The target is an archaeal exosome subunit; the sequence shown may be one domain of it.

Target sequence: MKVGTRVEIRVFLKEDDDISEVKKGLARLLPFDIETEKIGLEEQAAEGFNRKKITIFKVVLAKDRHINSFIRKLFARFTARQKEMIHGQLESRIDEGMNFFLRLDKESLIKENSLQVTDEGNCYHITLRVAAYPRTKNAAKKVIQALLASS

Starting binder, the first reference: MKIKFAKDIKDKKIRKRVEEALAEFIEEQKAKGFSAEVIIDMFVEETGLYYSDIRDLYKEIVER

Modelled complex:
Amino acid sequence: MKVGTRVEIRVFLKEDDDISEVKKGLARLLPFDIETEKIGLEEQAAEGFNRKKITIFKVVLAKDRHINSFIRKLFARFTARQKEMIHGQLESRIDEGMNFFLRLDKESLIKENSLQVTDEGNCYHITLRVAAYPRTKNAAKKVIQALLASS
Amino acid sequence: MKIKFAKDIKDKKIRKRVEEALAEFIEEQKAKGFSAEVIIDMFVEETGLYYSDIRDLYKEIVER
């Protein structure tokens, strides 16, 4: 069954972040080599508070095989306790546009290859456009609930 | 500008200060072409506040 139509993975790099370490964390989230799959690593410059330079990395998964592989592997890595926590938070993690949101602690992933769900910054931002019919938040919630139960 | 806030924005004075800062940030970053999603994420990254709080506050600001 199709779970989503698009995945965006975004991470912010501050001036003191090690680019190679942040890319390592990104690679740990992906079940494939983006270069081999011809998926771009988009880079955009931004300015934060006090004119601090921020670099934004973005990876977009648009093909079903990439989306399905990513979602299956990611959800298989969560513990039963983490899945229960996400399930209890679905109202706040799904918007009216059927986007599902996760944020994964950057340091935990980079230093320990550990998935730690967070509601704070310093994280990898994951957005999944849920494939649901009818196109409603409730239908999207049911898709994610089924995903959590089967992973 | 340097912005420091208490993480728990249930206090109405603190919440109002966060709202004012976020409103200004939205104006500045929209002028630079950033989307709502990116603006929220940047504000969270810069302030350390909770994403759910900032997302809700963003909606309140743009819907008024």
């Amino acid at each position: 069954m199709k779970v989503g139509t698009r995945v965006e993975i975004r991470v912010f790099l501050k001036e003191d972040d090690d680019i190679s370490e942040v890319k390592k964390g990104l690679a740990r989230l992906l079940p494939f080599d983006i270069e081999t799959e011809k998926i771009g690593l988009e880079e955009q410059a931004a300015e934060g508070f006090n004119r601090k330079k921020i670099t934004i990395f973005k990876v977009v998964l648009a093909k079903d095989r990439h989306i399905n592989s990513f979602i299956r592997k990611l959800f298989a890595r969560f513990t039963a306790r983490q899945k229960e926590m996400i399930h209890g938070q679905l109202e706040s993690r799904i918007d009216e546009g059927m986007n599902f949101f996760l944020r994964l602690d950057k340091e935990s992933l980079i230093k320990e290859n550990s998935l730690q769900v967070t509601d704070e910054g310093n994280c990898y931002h994951i957005t999944l456009r849920v494939a649901a019919y009818p196109r409603t938040k409730n239908a999207a919630k049911k898709v994610i609930q089924a995903l959590l139960a089967s992973s | 500008m340097k912005i420091k806030f208490a993480k728990d924005i249930k206090d109405k004075k603190i919440r109002k200060r966060v709202e004012e800062a976020l409103a200004e940030f939205i104006e500045e970053q929209k002028a630079k072409g950033f989307s709502a999603e990116v603006i929220i994420d940047m504000f969270v990254e810069e302030t350390g506040l909770y994403y759910s709080d900032i997302r809700d506050l963003y909606k309140e600001i743009v819907e008024r």

The structures, contacts and binding effects described here all come from computer models, and none should be taken as a laboratory result.

## p.Glu46Val + p.Tyr51Arg

Should the binder have carried p.Glu46Val + p.Tyr51Arg, its predicted affinity for the target would have held about steady, so the reference stayed as it was. Glu46, in the binder's helix 2, had packed on target Gly48, Phe49 and Ile54, and its side chain had hydrogen-bonded to the backbone of Phe49. Val46 kept only the packing on Phe49 and Ile54. Tyr51, in helix 3, gave up a backbone hydrogen bond with target Asp119, and Arg51 sat near the like-charged Arg103. Binder Glu37 and Asp41 both gained salt bridges with Arg103, which may have offset these losses.

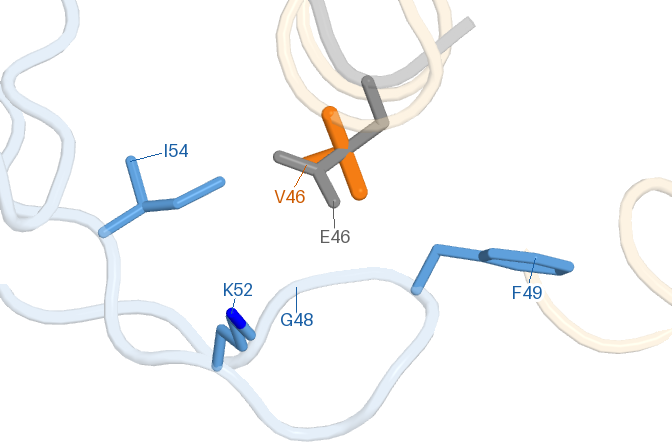
Close-up of p.Glu46Val beside target Gly48, Phe49, Lys52 and Ile54, with the old side chain in gray, the new one in orange and the target's residues in blue. In every panel, a dashed line is a polar contact in that particular model; a bond that most other predictions lack is treated as absent in the text.

## p.Phe25Leu

Had p.Phe25Leu gone ahead, the reference would have been roughly matched as a predicted binder of the target; it was kept. Phe25 lies in helix 1 and packed on target Phe49, as did Leu25. The new side chain was smaller and not aromatic but still greasy, which probably sufficed for this contact. Nearby, binder Glu46 lost its hydrogen bond to the backbone of Phe49, while binder Tyr51 gained packing on target Phe101.

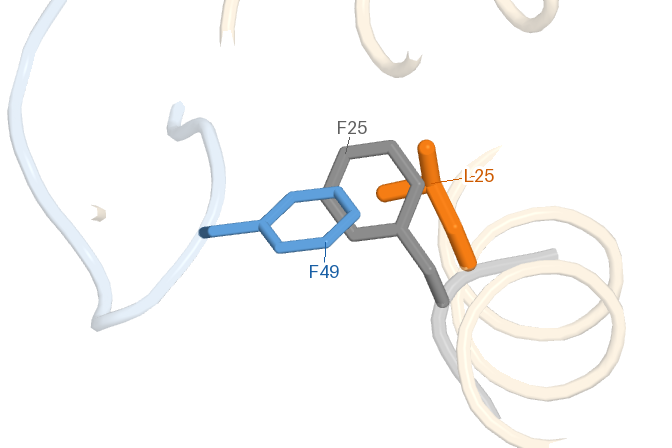
Close-up of p.Phe25Leu beside target Phe49.

## p.Glu46Trp

For the p.Glu46Trp mutant, predicted binding to the target persisted nearly unchanged, and the reference was retained. The large aromatic ring reached more of the target than Glu46 had, packing on Lys14, Gly48, Phe49, Lys52 and Ile54. It could not replace the acid's hydrogen bond to the backbone of Phe49. Broader packing and a lost polar contact may have cancelled out.

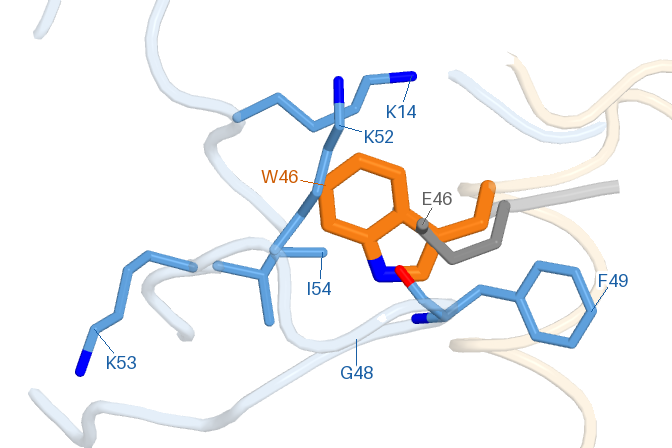
Close-up of p.Glu46Trp beside target Lys14, Gly48, Phe49, Lys52, Lys53 and Ile54.

## p.Lys32Gln + p.Glu37Arg

Incorporating p.Lys32Gln + p.Glu37Arg was predicted not to alter affinity appreciably, so the reference did not change. In helix 1, Lys32 had formed a salt bridge with target Glu47; the uncharged Gln32 made only slight contact there. In helix 2, Glu37 had paired with target Arg10 and hydrogen-bonded to Thr127, though it also lay near the like-charged Glu8. Arg37 packed on Phe101 instead. Relief from the repulsion by Glu8 may have helped to balance the lost salt bridges, but the pair was not separated.

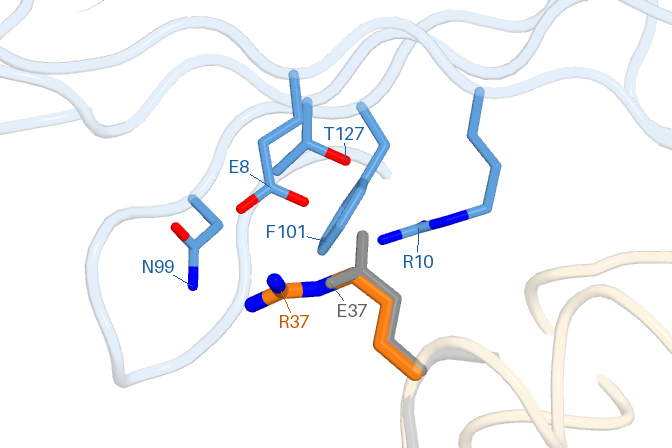
Close-up of p.Glu37Arg beside target Glu8, Arg10, Asn99, Phe101 and Thr127.

## p.Ile3Arg

Computed p.Ile3Arg against the reference: the outcome was about flat for predicted binding, and the reference stood. Ile3, in a loop near the start of the binder, had no steady contact with the target. Arg3 packed on target Glu120 and formed a salt bridge with it, as opposite charges readily do. Binder Lys7 already paired with Glu120 in the reference, so the added charge may have been largely redundant.

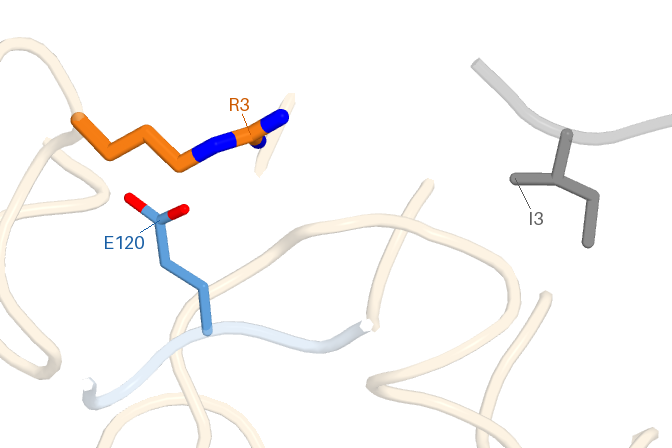
Close-up of p.Ile3Arg beside target Glu120, with the old binder laid onto the new pose.

## p.Asp41Asn

Should the binder have carried p.Asp41Asn, its affinity for the target would have risen greatly, by the model's prediction, and this mutant became the reference. Asp41, in helix 2, had formed a salt bridge with target Arg10, packed on Phe12 and His125, and hydrogen-bonded to His125. Asn41 kept the packing and hydrogen-bonded to Arg103 instead. Binder Glu37 also lost its salt bridge with Arg10, while binder Glu45 gained one with target Lys14. A neutral polar group may suit this spot better than a charged one, but the contacts alone do not account for so large a gain.

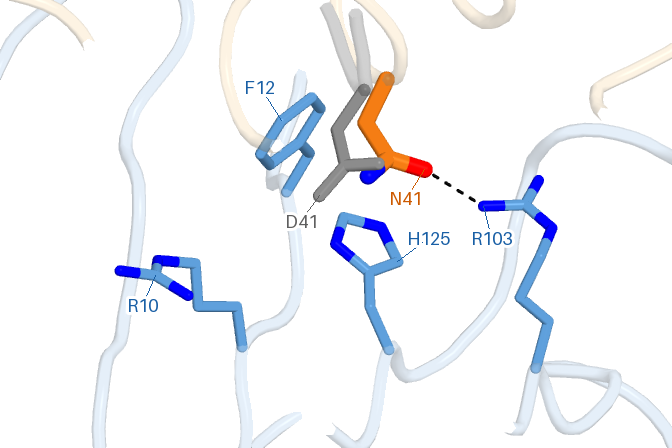
Close-up of p.Asp41Asn beside target Arg10, Phe12, Arg103 and His125.

## p.Glu46Leu

Had p.Glu46Leu gone ahead, the reference, now carrying Asn41, would have been about matched as a predicted binder of the target. It was not replaced. Leu46 kept the packing on target Gly48 and Phe49 and added Ile54, but lost the side-chain hydrogen bond to the backbone of Phe49. A greasy side chain beside Ile54 probably made up for the missing polar contact.

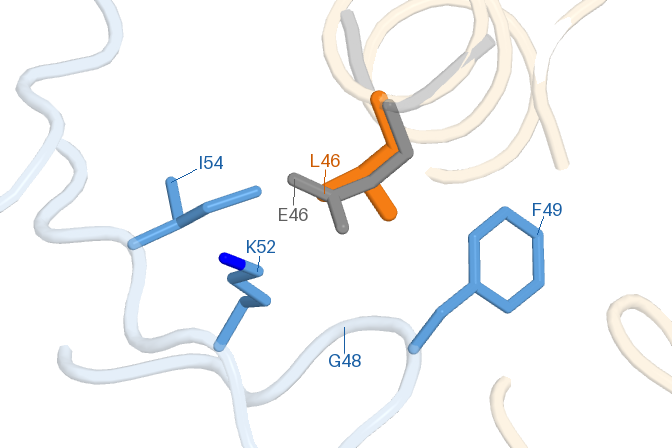
Close-up of p.Glu46Leu beside target Gly48, Phe49, Lys52 and Ile54.

## p.Asn41Lys

For the p.Asn41Lys mutant, predicted binding to the target deteriorated severely, and Asn41 was kept. Lys41 still packed on target Phe12 and His125, but it lost the hydrogen bond to Arg103 and placed its positive charge near Arg10. Repulsion between like charges is the likeliest reason. Binder Glu45 also lost its salt bridge with target Lys14.

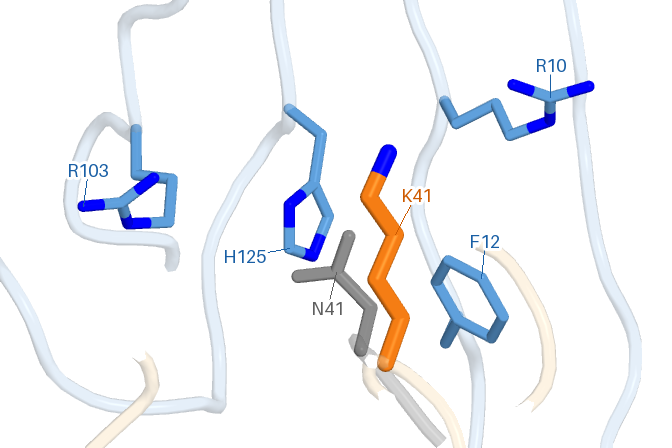
Close-up of p.Asn41Lys beside target Arg10, Phe12, Arg103 and His125.

## p.Tyr51Gln

Incorporating p.Tyr51Gln was predicted to reduce affinity greatly, so the reference was unchanged. Gln51 still packed on target Arg103 and Asp119 and kept the backbone hydrogen bonding to Asp119, so its own contacts do not explain the fall. The visible losses lay in helix 2: binder Glu45 no longer paired with target Lys14, and Glu46 no longer hydrogen-bonded to the backbone of Phe49. Those may have contributed.

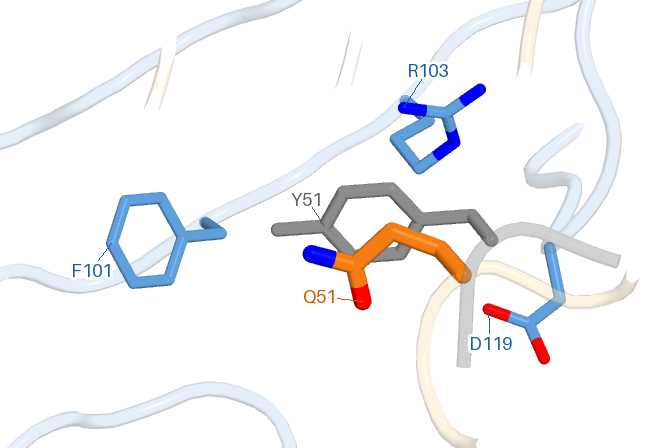
Close-up of p.Tyr51Gln beside target Phe101, Arg103 and Asp119.

## p.Glu46Asn

Computed p.Glu46Asn against the reference: the outcome was near flat for predicted binding, and Glu46 stayed. Asn46 packed on target Gly48, Phe49 and Lys52, and its side chain kept the hydrogen bond to the backbone of Phe49. The acid's charge was gone but its polarity remained, which fits the small effect.

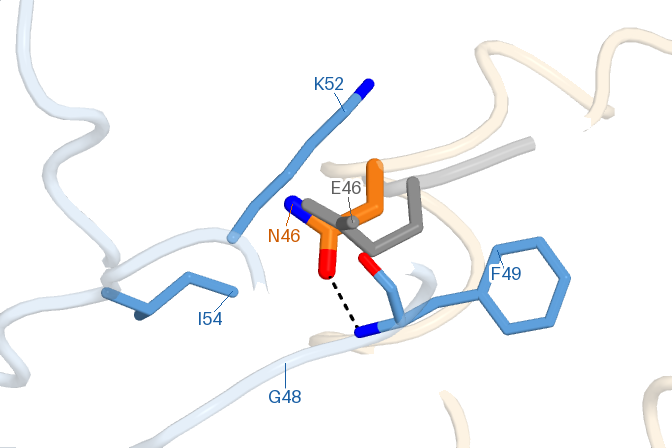
Close-up of p.Glu46Asn beside target Gly48, Phe49, Lys52 and Ile54.

## p.Glu45Val

Should the binder have carried p.Glu45Val, its predicted affinity for the target would have fallen, and the reference was kept. Glu45, in helix 2, had packed on target Phe12 and Lys14, formed a salt bridge with Lys14, and hydrogen-bonded through its side chain to the backbone of Asn122. Val45 retained only the packing on Phe12. An uncharged, nonpolar side chain can make neither polar contact, which probably explains the loss.

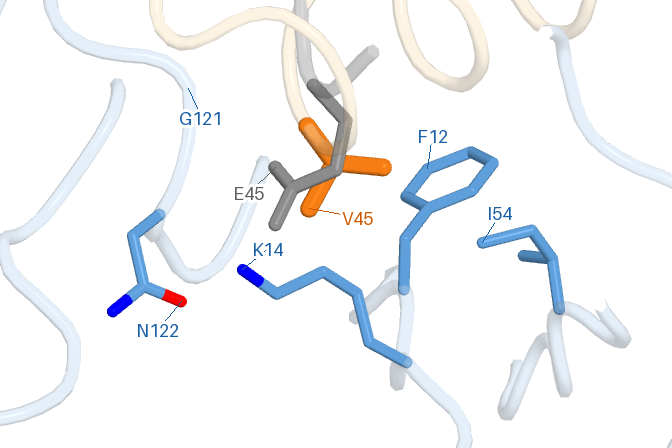
Close-up of p.Glu45Val beside target Phe12, Lys14, Ile54, Gly121 and Asn122.

## p.Tyr51Ala

Had p.Tyr51Ala gone ahead, the reference would have been about matched as a predicted binder of the target, and it remained in place. The small Ala51 still touched target Arg103 and Asp119 and kept the backbone hydrogen bond with Asp119. That surviving bond may be why the aromatic ring could be spared. It leaves the steep predicted fall with Gln51 harder to explain, since Gln51 kept the bond too.

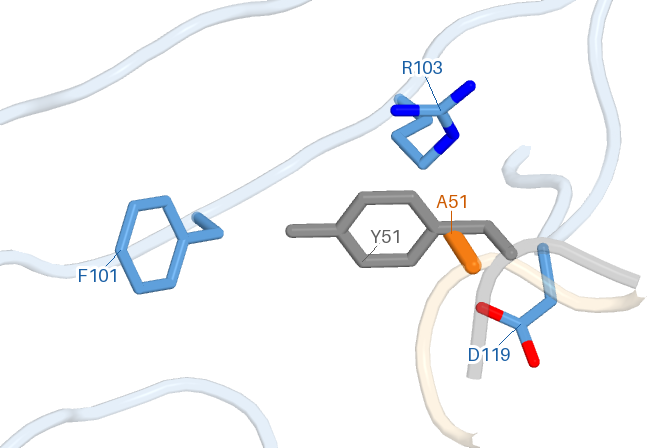
Close-up of p.Tyr51Ala beside target Phe101, Arg103 and Asp119.

## p.Lys2Asn + p.Met42Phe

For the p.Lys2Asn + p.Met42Phe mutant, predicted binding to the target persisted almost unchanged, and the reference was not replaced. Residue 2, in a loop, made only marginal contact before and after. In helix 2, Met42 had packed on target Phe12 and Ile54; the bulkier Phe42 also reached Ala46, Glu47 and Gly48. Binder Arg55 meanwhile lost its hydrogen bond to the backbone of target Ser92, which may have offset the extra packing.

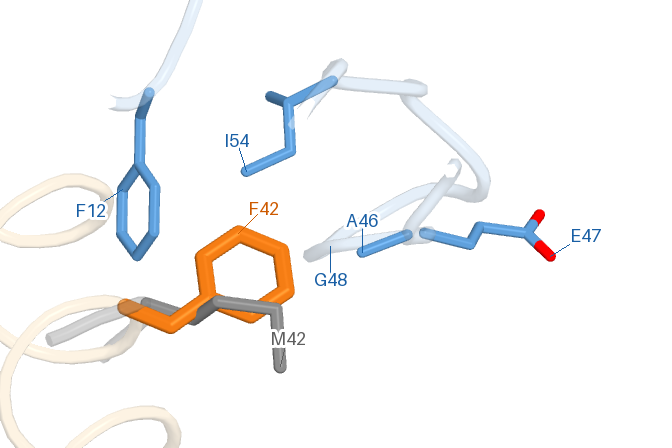
Close-up of p.Met42Phe beside target Phe12, Ala46, Glu47, Gly48 and Ile54.

## p.Ser52Gly

Incorporating p.Ser52Gly was predicted to reduce affinity greatly, and Ser52 was retained. At this position in helix 3, both the backbone and the side chain of Ser52 had hydrogen-bonded to target Asp119. Gly52 kept only the backbone bond. Glycine has no hydroxyl group, and losing that contact is the probable reason.

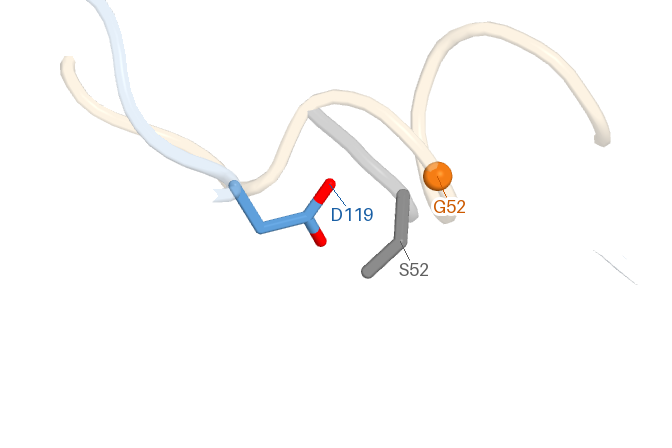
Close-up of p.Ser52Gly beside target Asp119.

## p.Glu37Arg + p.Tyr50Gln

Computed p.Glu37Arg + p.Tyr50Gln against the reference: the outcome was strongly negative for predicted binding, so neither change was carried forward. Arg37 kept the packing on target Phe101 and gained a salt bridge with Asp95. Gln50, in the loop before helix 3, kept packing on Asp119 but exchanged its packing on Glu120 for a hydrogen bond. Binder Glu45 lost its salt bridge with Lys14 and lay near the like-charged Asp17, a possible cause. The two changes cannot be told apart here.

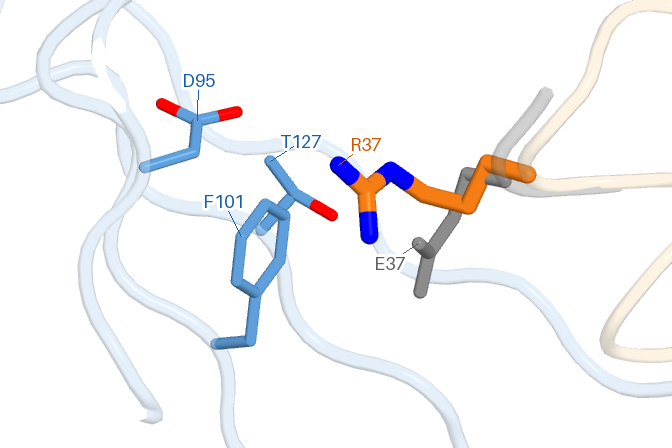
Close-up of p.Glu37Arg beside target Asp95, Phe101 and Thr127.

## p.Glu46Asp + p.Glu63Ser

Should the binder have carried p.Glu46Asp + p.Glu63Ser, its predicted affinity for the target would have risen, and this mutant became the reference. The shorter acid at position 46 hydrogen-bonded to the backbone of both Phe49 and Asn50 and to the Asn50 side chain, while packing on both residues. These added polar contacts may account for the gain. Residue 63, in helix 3, had no steady contact with the target before or after, but its share was not tested separately.

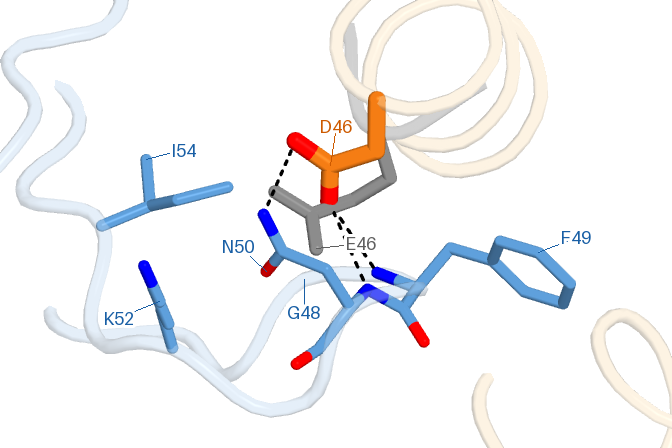
Close-up of p.Glu46Asp beside target Gly48, Phe49, Asn50, Lys52 and Ile54.

## p.Arg55Glu

Had p.Arg55Glu gone ahead, the reference would have been far outperformed as a predicted binder of the target, even though only one residue differed. Arg55 was kept. In helix 3, its side chain had hydrogen-bonded to the backbone of target Ser92. The model could not place Glu55 reliably, so no new contacts can be read. The reversed charge may be to blame, but the cause remains open.

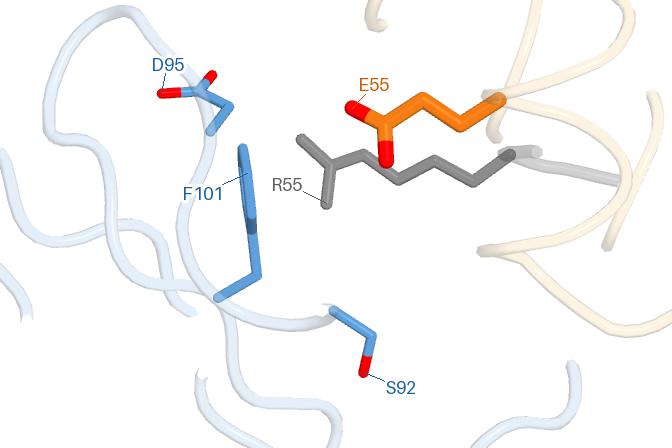
Close-up of p.Arg55Glu beside target Ser92, Asp95 and Phe101.

## p.Glu45Asp

For the p.Glu45Asp mutant, predicted binding to the target improved, and it became the reference. Asp45 kept the salt bridge with target Lys14 and the side-chain hydrogen bond to the backbone of Asn122, but gave up Glu45's packing on Phe12. Binder Val38 now packed on Phe12, and binder Phe34 gained Ile56. A shorter acid may preserve the polar contacts while leaving room for greasy neighbors.

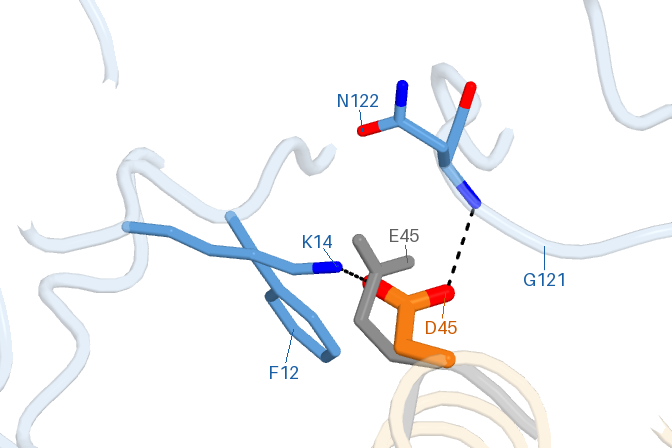
Close-up of p.Glu45Asp beside target Phe12, Lys14, Gly121 and Asn122.

## What this target wants from a binder

The last reference was the best design overall, predicted to bind far more strongly than the start. It carried p.Asp41Asn + p.Glu45Asp + p.Glu46Asp + p.Glu63Ser.

Final binder: MKIKFAKDIKDKKIRKRVEEALAEFIEEQKAKGFSAEVIINMFVDDTGLYYSDIRDLYKEIVSR

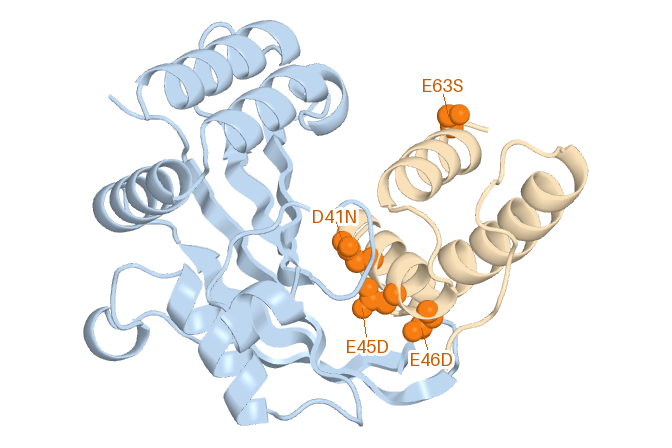
The whole final complex, with the target in pale blue, the binder in pale orange and the side chains that differ from the start as orange spheres.

The predictions favor a helix 2 whose polar residues are matched closely to the target. Position 41, near target Arg10 and Arg103, favored neutral Asn over Asp, and Lys there was heavily penalized. Position 45 favored an acid facing Lys14, with Asp ahead of Glu and Val worse. Position 46 tolerated Asn, Leu and Trp; Asp looked best, though it was tested only alongside p.Glu63Ser.

In helix 3, Ser52 is best kept for its side-chain contact with Asp119, and Arg55 should not become Glu. Position 51 accepted Ala but not Gln, for reasons the contacts leave unclear. Greasy residues at 25 and 42 suit Phe49, Phe12 and Ile54, with some freedom in size. Extra contacts, as with Arg3 or Trp46, did not by themselves improve the predictions. The main things to avoid are positive charge at 41, loss of the acid at 45 and loss of the hydroxyl at 52. Changing 37 and 50 together also looks unwise, though which one does the harm is unknown.